Designing a minibinder against a clostridial XRE family regulator

An exposed protein surface that mixes acidic and aromatic side chains poses a double problem. A binder must cover the nonpolar parts while giving the charged groups partners that make up for the water they lose. The target here, an XRE family transcriptional regulator from Clostridia (possibly just one domain of it), offers such a surface to a helical minibinder of 92 residues.

Target sequence: MSKKIDTNEYMTLTDAIIKRIDELSHFHNIPLPKWSIKAGITPSTVYGIMKKTSGCPRVQTLKLLCDAINISLSDFFDADYIATAICEED

Starting binder: SLEEQLEETLGKLEGLMRTIRAVDDKEERKEAIRALHDELRASGHRSTSNRLPAAHAAVAFGDSEEAVLDALRAVHESTERMLEAARERRRQ

In silico complex, binder last:
């Protein structure tokens, strides 16, 4: 079944992940370039995610970001707007 | 019990919403949200704690008081769902 749920501002999964990265960057007071370097990722990789030039981020990339700020992948995904996010068509 | 802990957490979220209405200093609002986040994480209420950075972000980005309260209501609603799930498991 393919349907679009259009109430309550359902986000695409990519947008939801970007939102989560941005709020955690601010919450942990770690700017994206610093966070990337600490995670062992080039800043251009994270900027590609935020600009949506690279598609939905790889789980491994998210794991590295999470490790750098000492949270689990489970913690990262534990948000209602992620749980209701939809997969986008290309 | 999990149910008692979730009920207490709902009360603390309601208290946080009252604090947001009572103070309009951005840094005080952020600190209040962070304090509850840290308390809940330390007490093992990890899921509610994980949702509080969204409300912190609303303050950090300069969103309206209504937007901040809406973010906290969403956390309250998710915590209510956890409480109902816990009550349902007890009935089984």
């Amino acid at each position: 079944m393919s349907k679009k749920i259009d109430t309550n501002e359902y986000m695409t999964l990519t947008d939801a992940i970007i939102k989560r990265i941005d709020e955690l960057s601010h919450f942990h007071n770690i700017p994206l370039p610093k966070w990337s370097i600490k995670a062992g990722i080039t800043p251009s990789t994270v900027y590609g995610i935020m600009k949506k030039t690279s598609g939905c981020p790889r789980v491994q990339t998210l794991k590295l970001l999470c490790d750098a700020i000492n949270i689990s992948l489970s913690d990262f995904f534990d948000a209602d707007y992620i749980a209701t996010a939809i997969c986008e068509e290309d | 019990s999990l149910e008692e802990q979730l009920e207490e957490t709902l009360g603390k979220l309601e208290g946080l919403m009252r604090t947001i209405r009572a103070v309009d200093d951005k840094e005080e609002r952020k600190e209040a949200i962070r304090a509850l986040h840290d308390e809940l994480r330390a007490s093992g209420h990890r899921s509610t704690s994980n949702r509080l950075p969204a409300a912190h972000a609303a303050v950090a980005f300069g969103d309206s008081e209504e937007a901040v309260l809406d973010a906290l209501r969403a956390v309250h609603e998710s915590t209510e769902r956890m409480l109902e799930a816990a009550r349902e498991r007890r009935r089984q």

All structures and outcomes below come from computation, and none reflects a measured affinity. Each variant is made from and compared with the parent sequence, the best design up to that point, which is replaced only when a variant comes out ahead. Mutations always refer to the binder.

1. N50Y+P53W changes two residues in helix 3. N50 hydrogen bonds to the target's D75 and D78 and, through a backbone interaction, to its R20, while P53 rests against target L24 and F27. The variant comes out far behind in the prediction and cannot be placed reliably on the target. Lost hydrogen bonds or crowding by two large rings could be responsible.

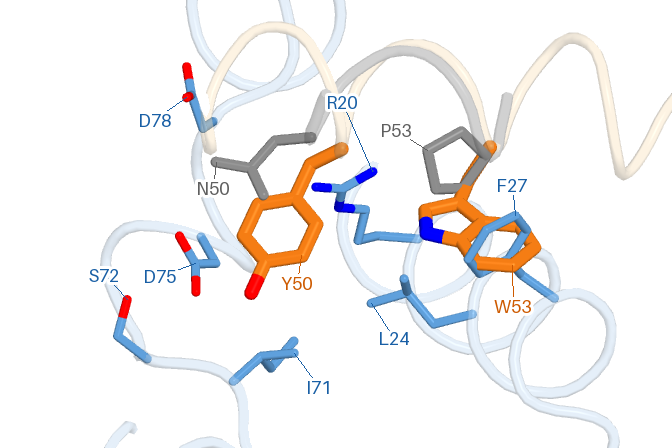
N50Y+P53W laid onto the parent's pose near target R20, L24, F27, D75 and D78, with old side chains gray, new ones orange and target residues blue. Here and below, any dashes link polar atoms that lie close in one sampled model; a bond that most other predictions lack is treated as absent in the text.

2. R46P+R81G replaces two arginines that form salt bridges, R46 in helix 3 with target D75 and R81 in helix 4 with target D80. The pair is predicted to weaken binding greatly. P46 only grazes the target's D75 and D78, and G81 has no lasting contact. Losing charge pairs is a likely cause, though proline and glycine can also destabilize helices.

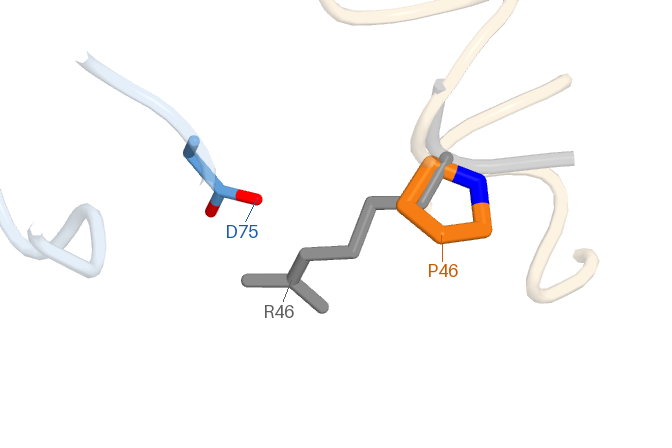
R46P beside target D75.

3. R51Y+P53N alters R51, which forms salt bridges with target D78 and D80, and P53, the neighbor of target L24 and F27. The prediction puts this variant far behind, with no dependable bound structure. Tyrosine lacks the charge to pair with aspartates, and asparagine brings a polar amide to a nonpolar patch, so either could contribute.

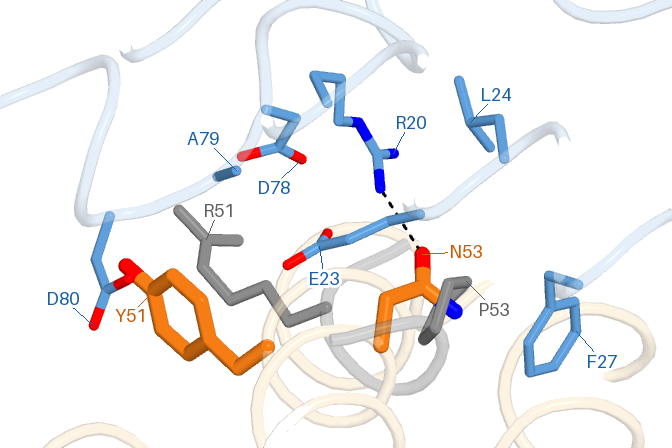
R51Y+P53N near target L24, F27, D78 and D80.

4. R41H+R51L exchanges R41 in helix 2, the salt-bridge partner of target D75, along with R51, the partner of target D78 and D80. Predicted binding is much weaker, and the binder's position becomes uncertain. Histidine is shorter than arginine and mostly neutral, and leucine is uncharged, which probably leaves these acids poorly compensated.

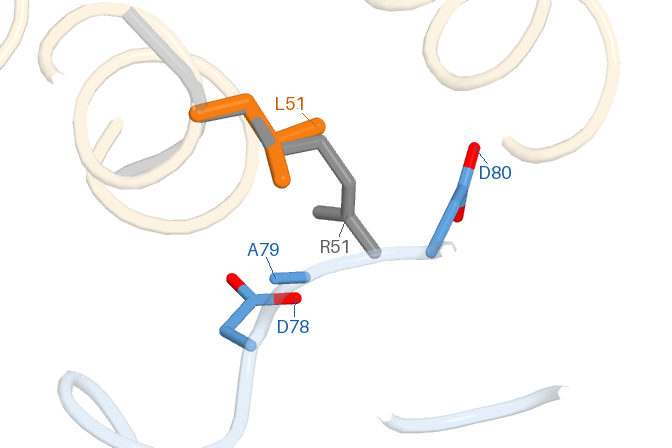
R51L beside target D78, A79 and D80.

5. R41K+P53L revisits the salt bridge to target D75 and the proline against target L24 and F27. It comes out behind in the prediction. K41 keeps the charge but makes no consistent contact, and L53 touches only F27. Binder F61 gains contact with target D22, but the N50 bond to target R20, the R51 packing against target D78 and the R81 bridge to target D80 disappear. Such scattered changes suggest that the whole binder shifts.

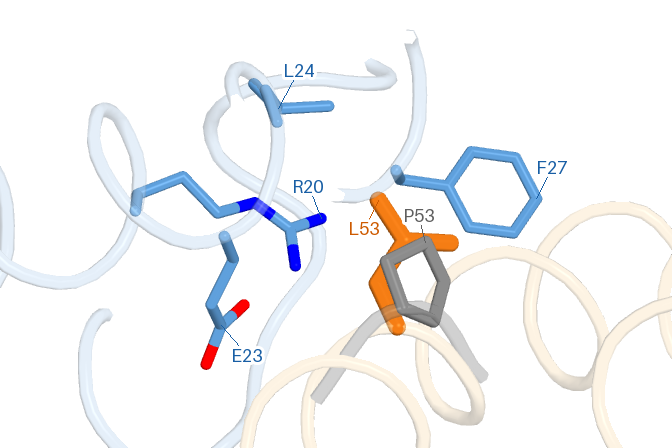
P53L among target R20, E23, L24 and F27.

6. R34F changes a helix 2 arginine that lies against target F27 and hydrogen bonds to its backbone. This mutation is predicted to weaken binding. F34 still touches F27, but its side chain cannot donate the hydrogen bond. That loss, or the fit of a rigid ring here, may explain the decline.

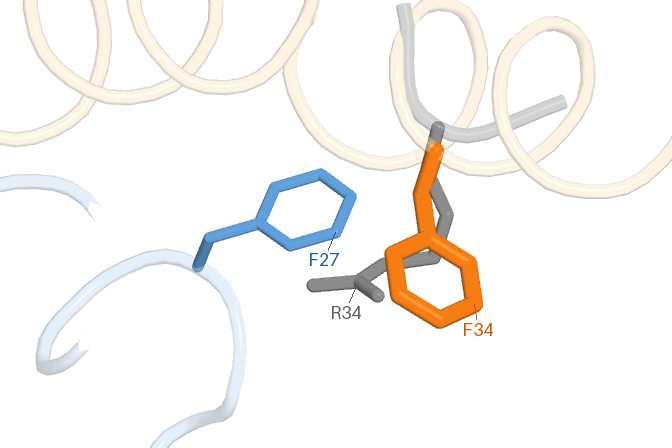
R34F next to target F27.

7. R34M+F61H changes the same arginine at target F27, plus F61 in helix 3, which leans on target H26. The variant comes out ahead in the prediction and becomes the parent sequence. M34 keeps the F27 contact, H61 hydrogen bonds to target D22, and binder H56 and A60 now meet target H26. The bond to the F27 backbone is lost here too, so it is evidently dispensable. Methionine's flexibility or histidine's new polar partner may compensate, but their effects cannot be separated.

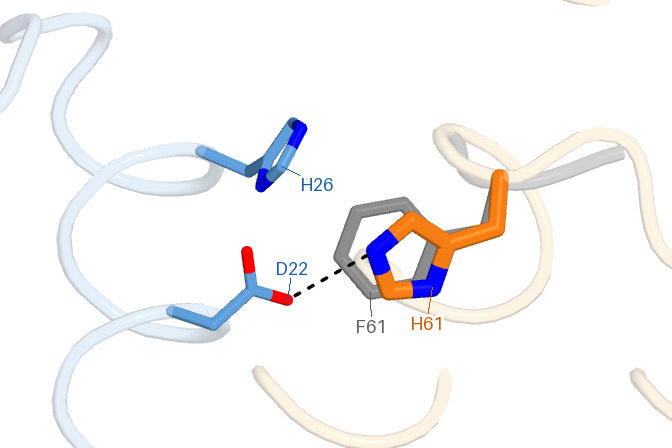
F61H beside target D22 and H26.

8. H37W+A60Q enlarges H37 in helix 2, which touches target F27, and A60 in helix 3, which touches target H26. A large drop in binding is predicted, and no trustworthy complex emerges. Both original residues already reach the target, so extra bulk at either could push the surfaces apart.

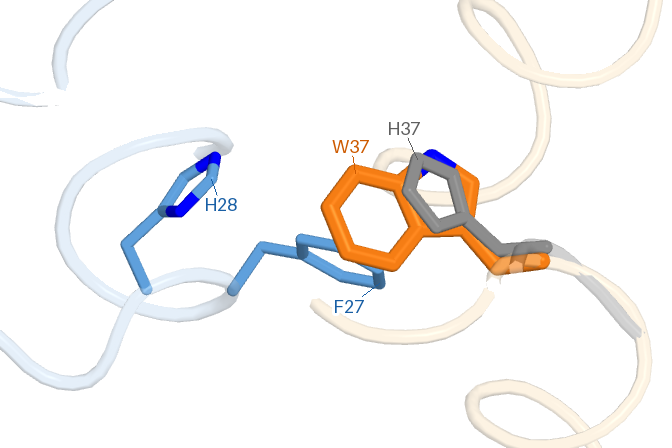
H37W laid onto the parent's pose, near target F27 and H28.

9. P53L+A54L places adjacent leucines in helix 3, where P53 meets target L24 and F27 and A54 just brushes target E23. The variant falls far behind in the prediction, without a reliable binding orientation. It fares worse against its parent than the L53 variant in step 5 did, which hints at crowding by L54, although the other residues differ too.

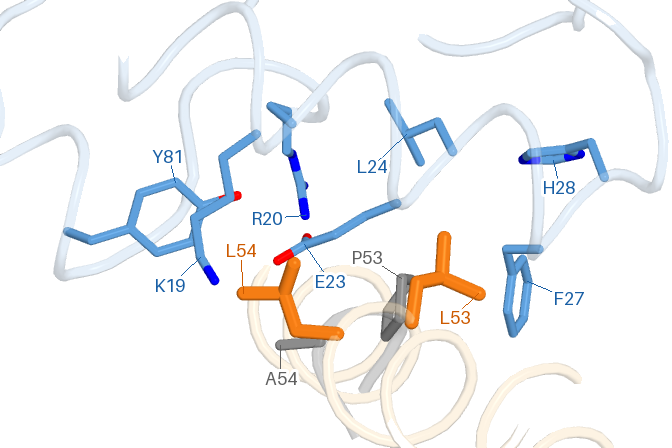
P53L+A54L laid onto the parent's pose, near target R20, E23, L24, F27 and Y81.

10. P53Y changes only the proline that rests against target L24 and F27. It is predicted to strengthen binding and is carried forward. Y53 keeps those contacts and extends to target E23. Elsewhere, binder R46 settles against target D75, while binder S78 loses a hydrogen bond to target D80. A flat ring with a polar tip plausibly suits this boundary between nonpolar and acidic surface. Earlier substitutions here all came with a second mutation, so they never showed that proline was required.

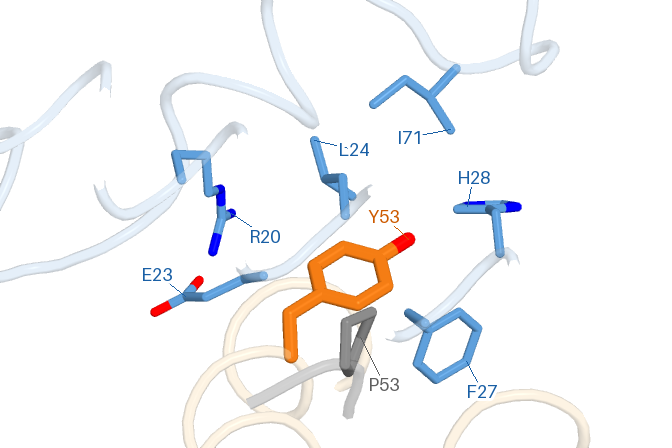
P53Y among target R20, E23, L24 and F27.

11. H37V+D63T replaces the histidine against target F27 and a loop aspartate with no regular target contact. Predicted binding weakens sharply, and the binder has no well-defined placement. Valine is short and favors helices poorly, so it may not fill the space beside F27. An effect of T63 on the loop remains possible.

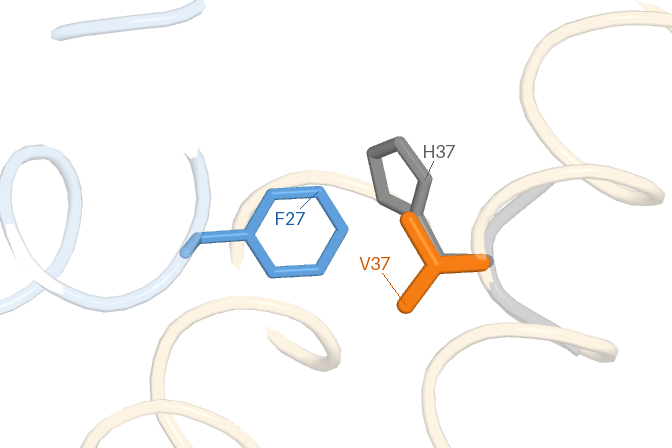
H37V laid onto the parent's pose, beside target F27.

12. V75T changes a helix 4 valine that makes no sustained contact with the target. The prediction is essentially level, and the parent sequence stays. T75 also stays off the target. Binder Y53 gains contact with target R20 and binder S78 regains its bond to target D80, while R46 packs less against target D75. These small rearrangements bring no net benefit.

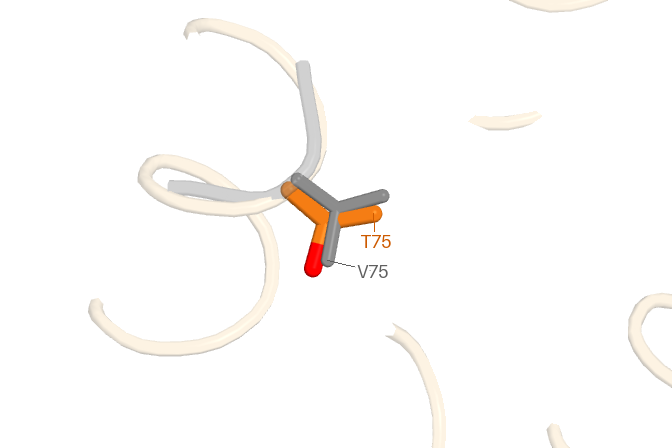
V75T, with no target residue close enough to draw.

13. Q5R+H56F combines a helix 1 position that does not engage the target with H56, which lies against target H26 and F27. Predicted binding is about unchanged, so neither mutation is kept. R5 finds no partner, and F56 touches the same residues as the histidine. Position 56 seems to contribute ring packing that either side chain can supply.

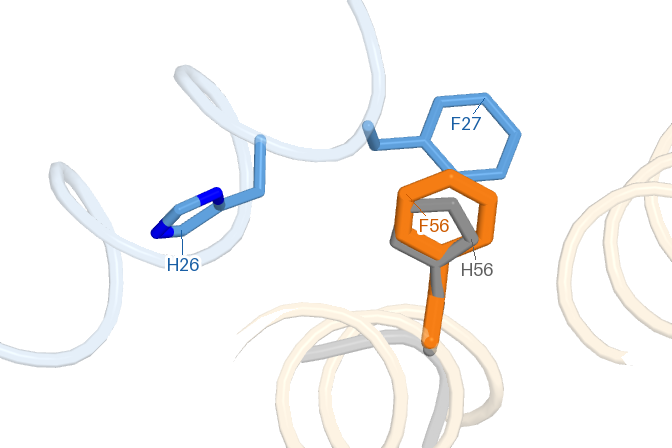
H56F against target H26 and F27.

14. H37W+A67I returns to the histidine beside target F27, this time with a helix 4 alanine that has no stable target contact. The variant comes out far behind in the prediction. W37 still touches F27 and I67 stays off the target, so the contacts do not explain the loss. Three variants at position 37 have now fared badly, suggesting that histidine fits particularly well, though each carried a second mutation.

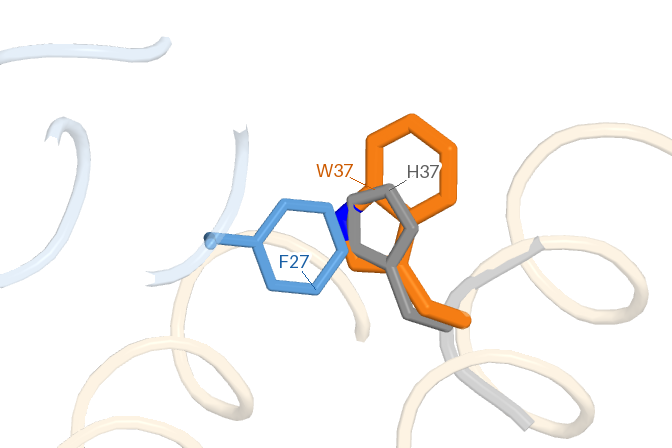
H37W beside target F27.

15. T9A shortens a helix 1 residue outside the interface. It makes no appreciable difference to predicted binding and is not retained. A9 likewise has no target partner. As in step 12, Y53 picks up target R20 and R46 loses packing against target D75, so these contacts probably fluctuate with little consequence.

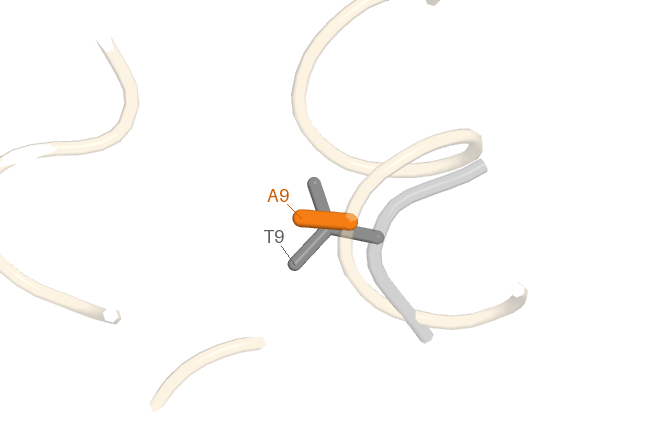
T9A, with no target residue close enough to draw.

16. R29K+A54P changes R29 in helix 2, which does not engage the target, and A54, which only skims target E23. This pair comes out ahead in the prediction and becomes the parent sequence. K29 remains out of contact, while P54 now sits against E23. Proline's compact ring may fill a small gap or steady the local backbone. That makes it the likelier contributor, although it is not tested alone.

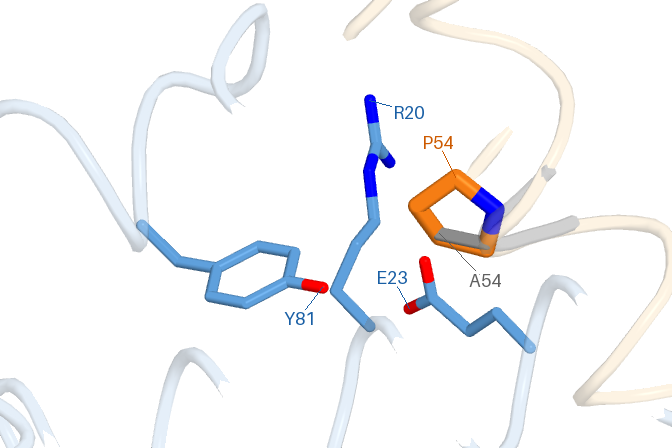
A54P near target R20, E23 and Y81.

17. R41H+Y53I replaces the arginine paired with target D75 and the tyrosine spanning target E23, L24 and F27. The mutations are predicted to weaken binding substantially. I53 reaches the same residues, but H41 loses the salt bridge. Binder N50 also loses its bond to target R20, and binder H56 and H61 slip off target H26. The missing charge pair, the smaller side chain at 53, or both may unseat helix 3.

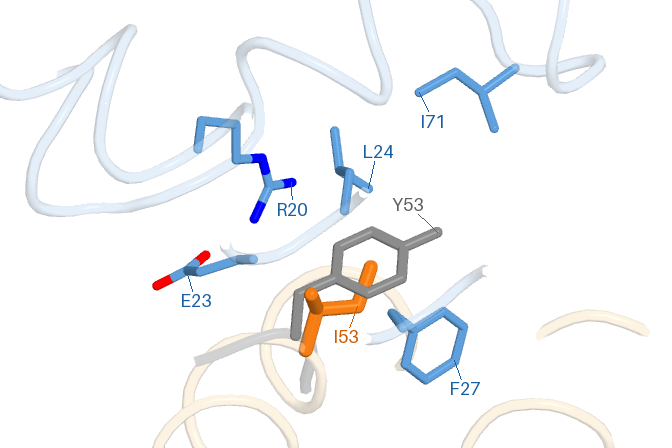
Y53I among target R20, E23, L24 and F27.

18. N50F+A57Y puts rings in place of N50, which hydrogen bonds to target R20, D75 and D78, and A57, which touches target E23. In the prediction this variant trails far behind, with no credible docked arrangement. Phenylalanine's side chain cannot hydrogen bond to the aspartates, and tyrosine may be too large for the space at 57.

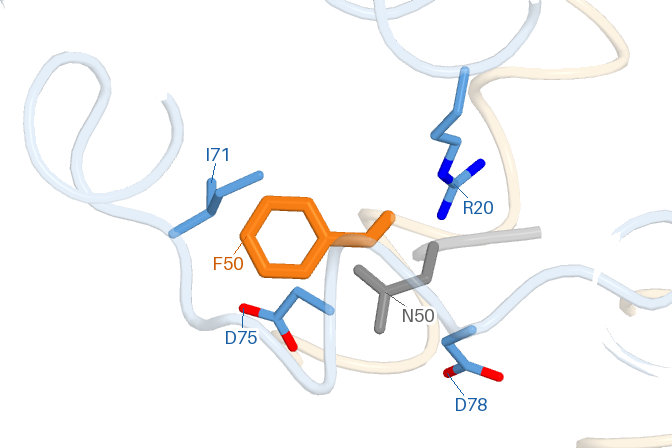
N50F near target R20, I71, D75 and D78.

The best design overall is the variant from step 16, which carries R29K+R34M+P53Y+A54P+F61H. It comes out far ahead of the starting binder in the prediction, with a confidently modelled interface.

Final binder: SLEEQLEETLGKLEGLMRTIRAVDDKEEKKEAIMALHDELRASGHRSTSNRLYPAHAAVAHGDSEEAVLDALRAVHESTERMLEAARERRRQ

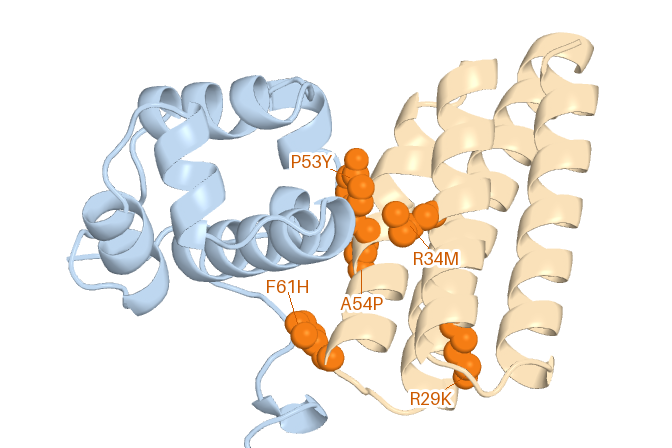
The final complex, with the target pale blue, the binder pale orange and side chains that differ from the start shown as orange spheres.

The predictions favor a binder that treats this site as two regions. At the target's acidic patch, they favor arginines at binder positions 41 and 46 for D75, at 51 for D78 and D80, and at 81 for D80. Small polar side chains complete the network, with binder S47 bonding to target D78 and N50 to target R20, D75 and D78. Every variant that replaces one of these arginines or N50 falls behind, even with lysine at 41, although none isolates a single position.

Along the target helix bearing D22, E23, L24, H26 and F27, the predictions favor closely fitted side chains. Tyrosine at binder position 53 has the clearest support, since it helps on its own. Methionine at 34 and histidine at 37 flank target F27, and either histidine or phenylalanine serves at 56. Histidine at 61 offers target D22 a hydrogen bond, while proline at 54 and alanines at 57 and 60 keep the contacts compact. The changes to avoid, on this computed evidence, are removing the arginines that face the acids, putting rings at 34 or 50, replacing histidine 37, and placing long or bulky side chains at 54, 57 or 60.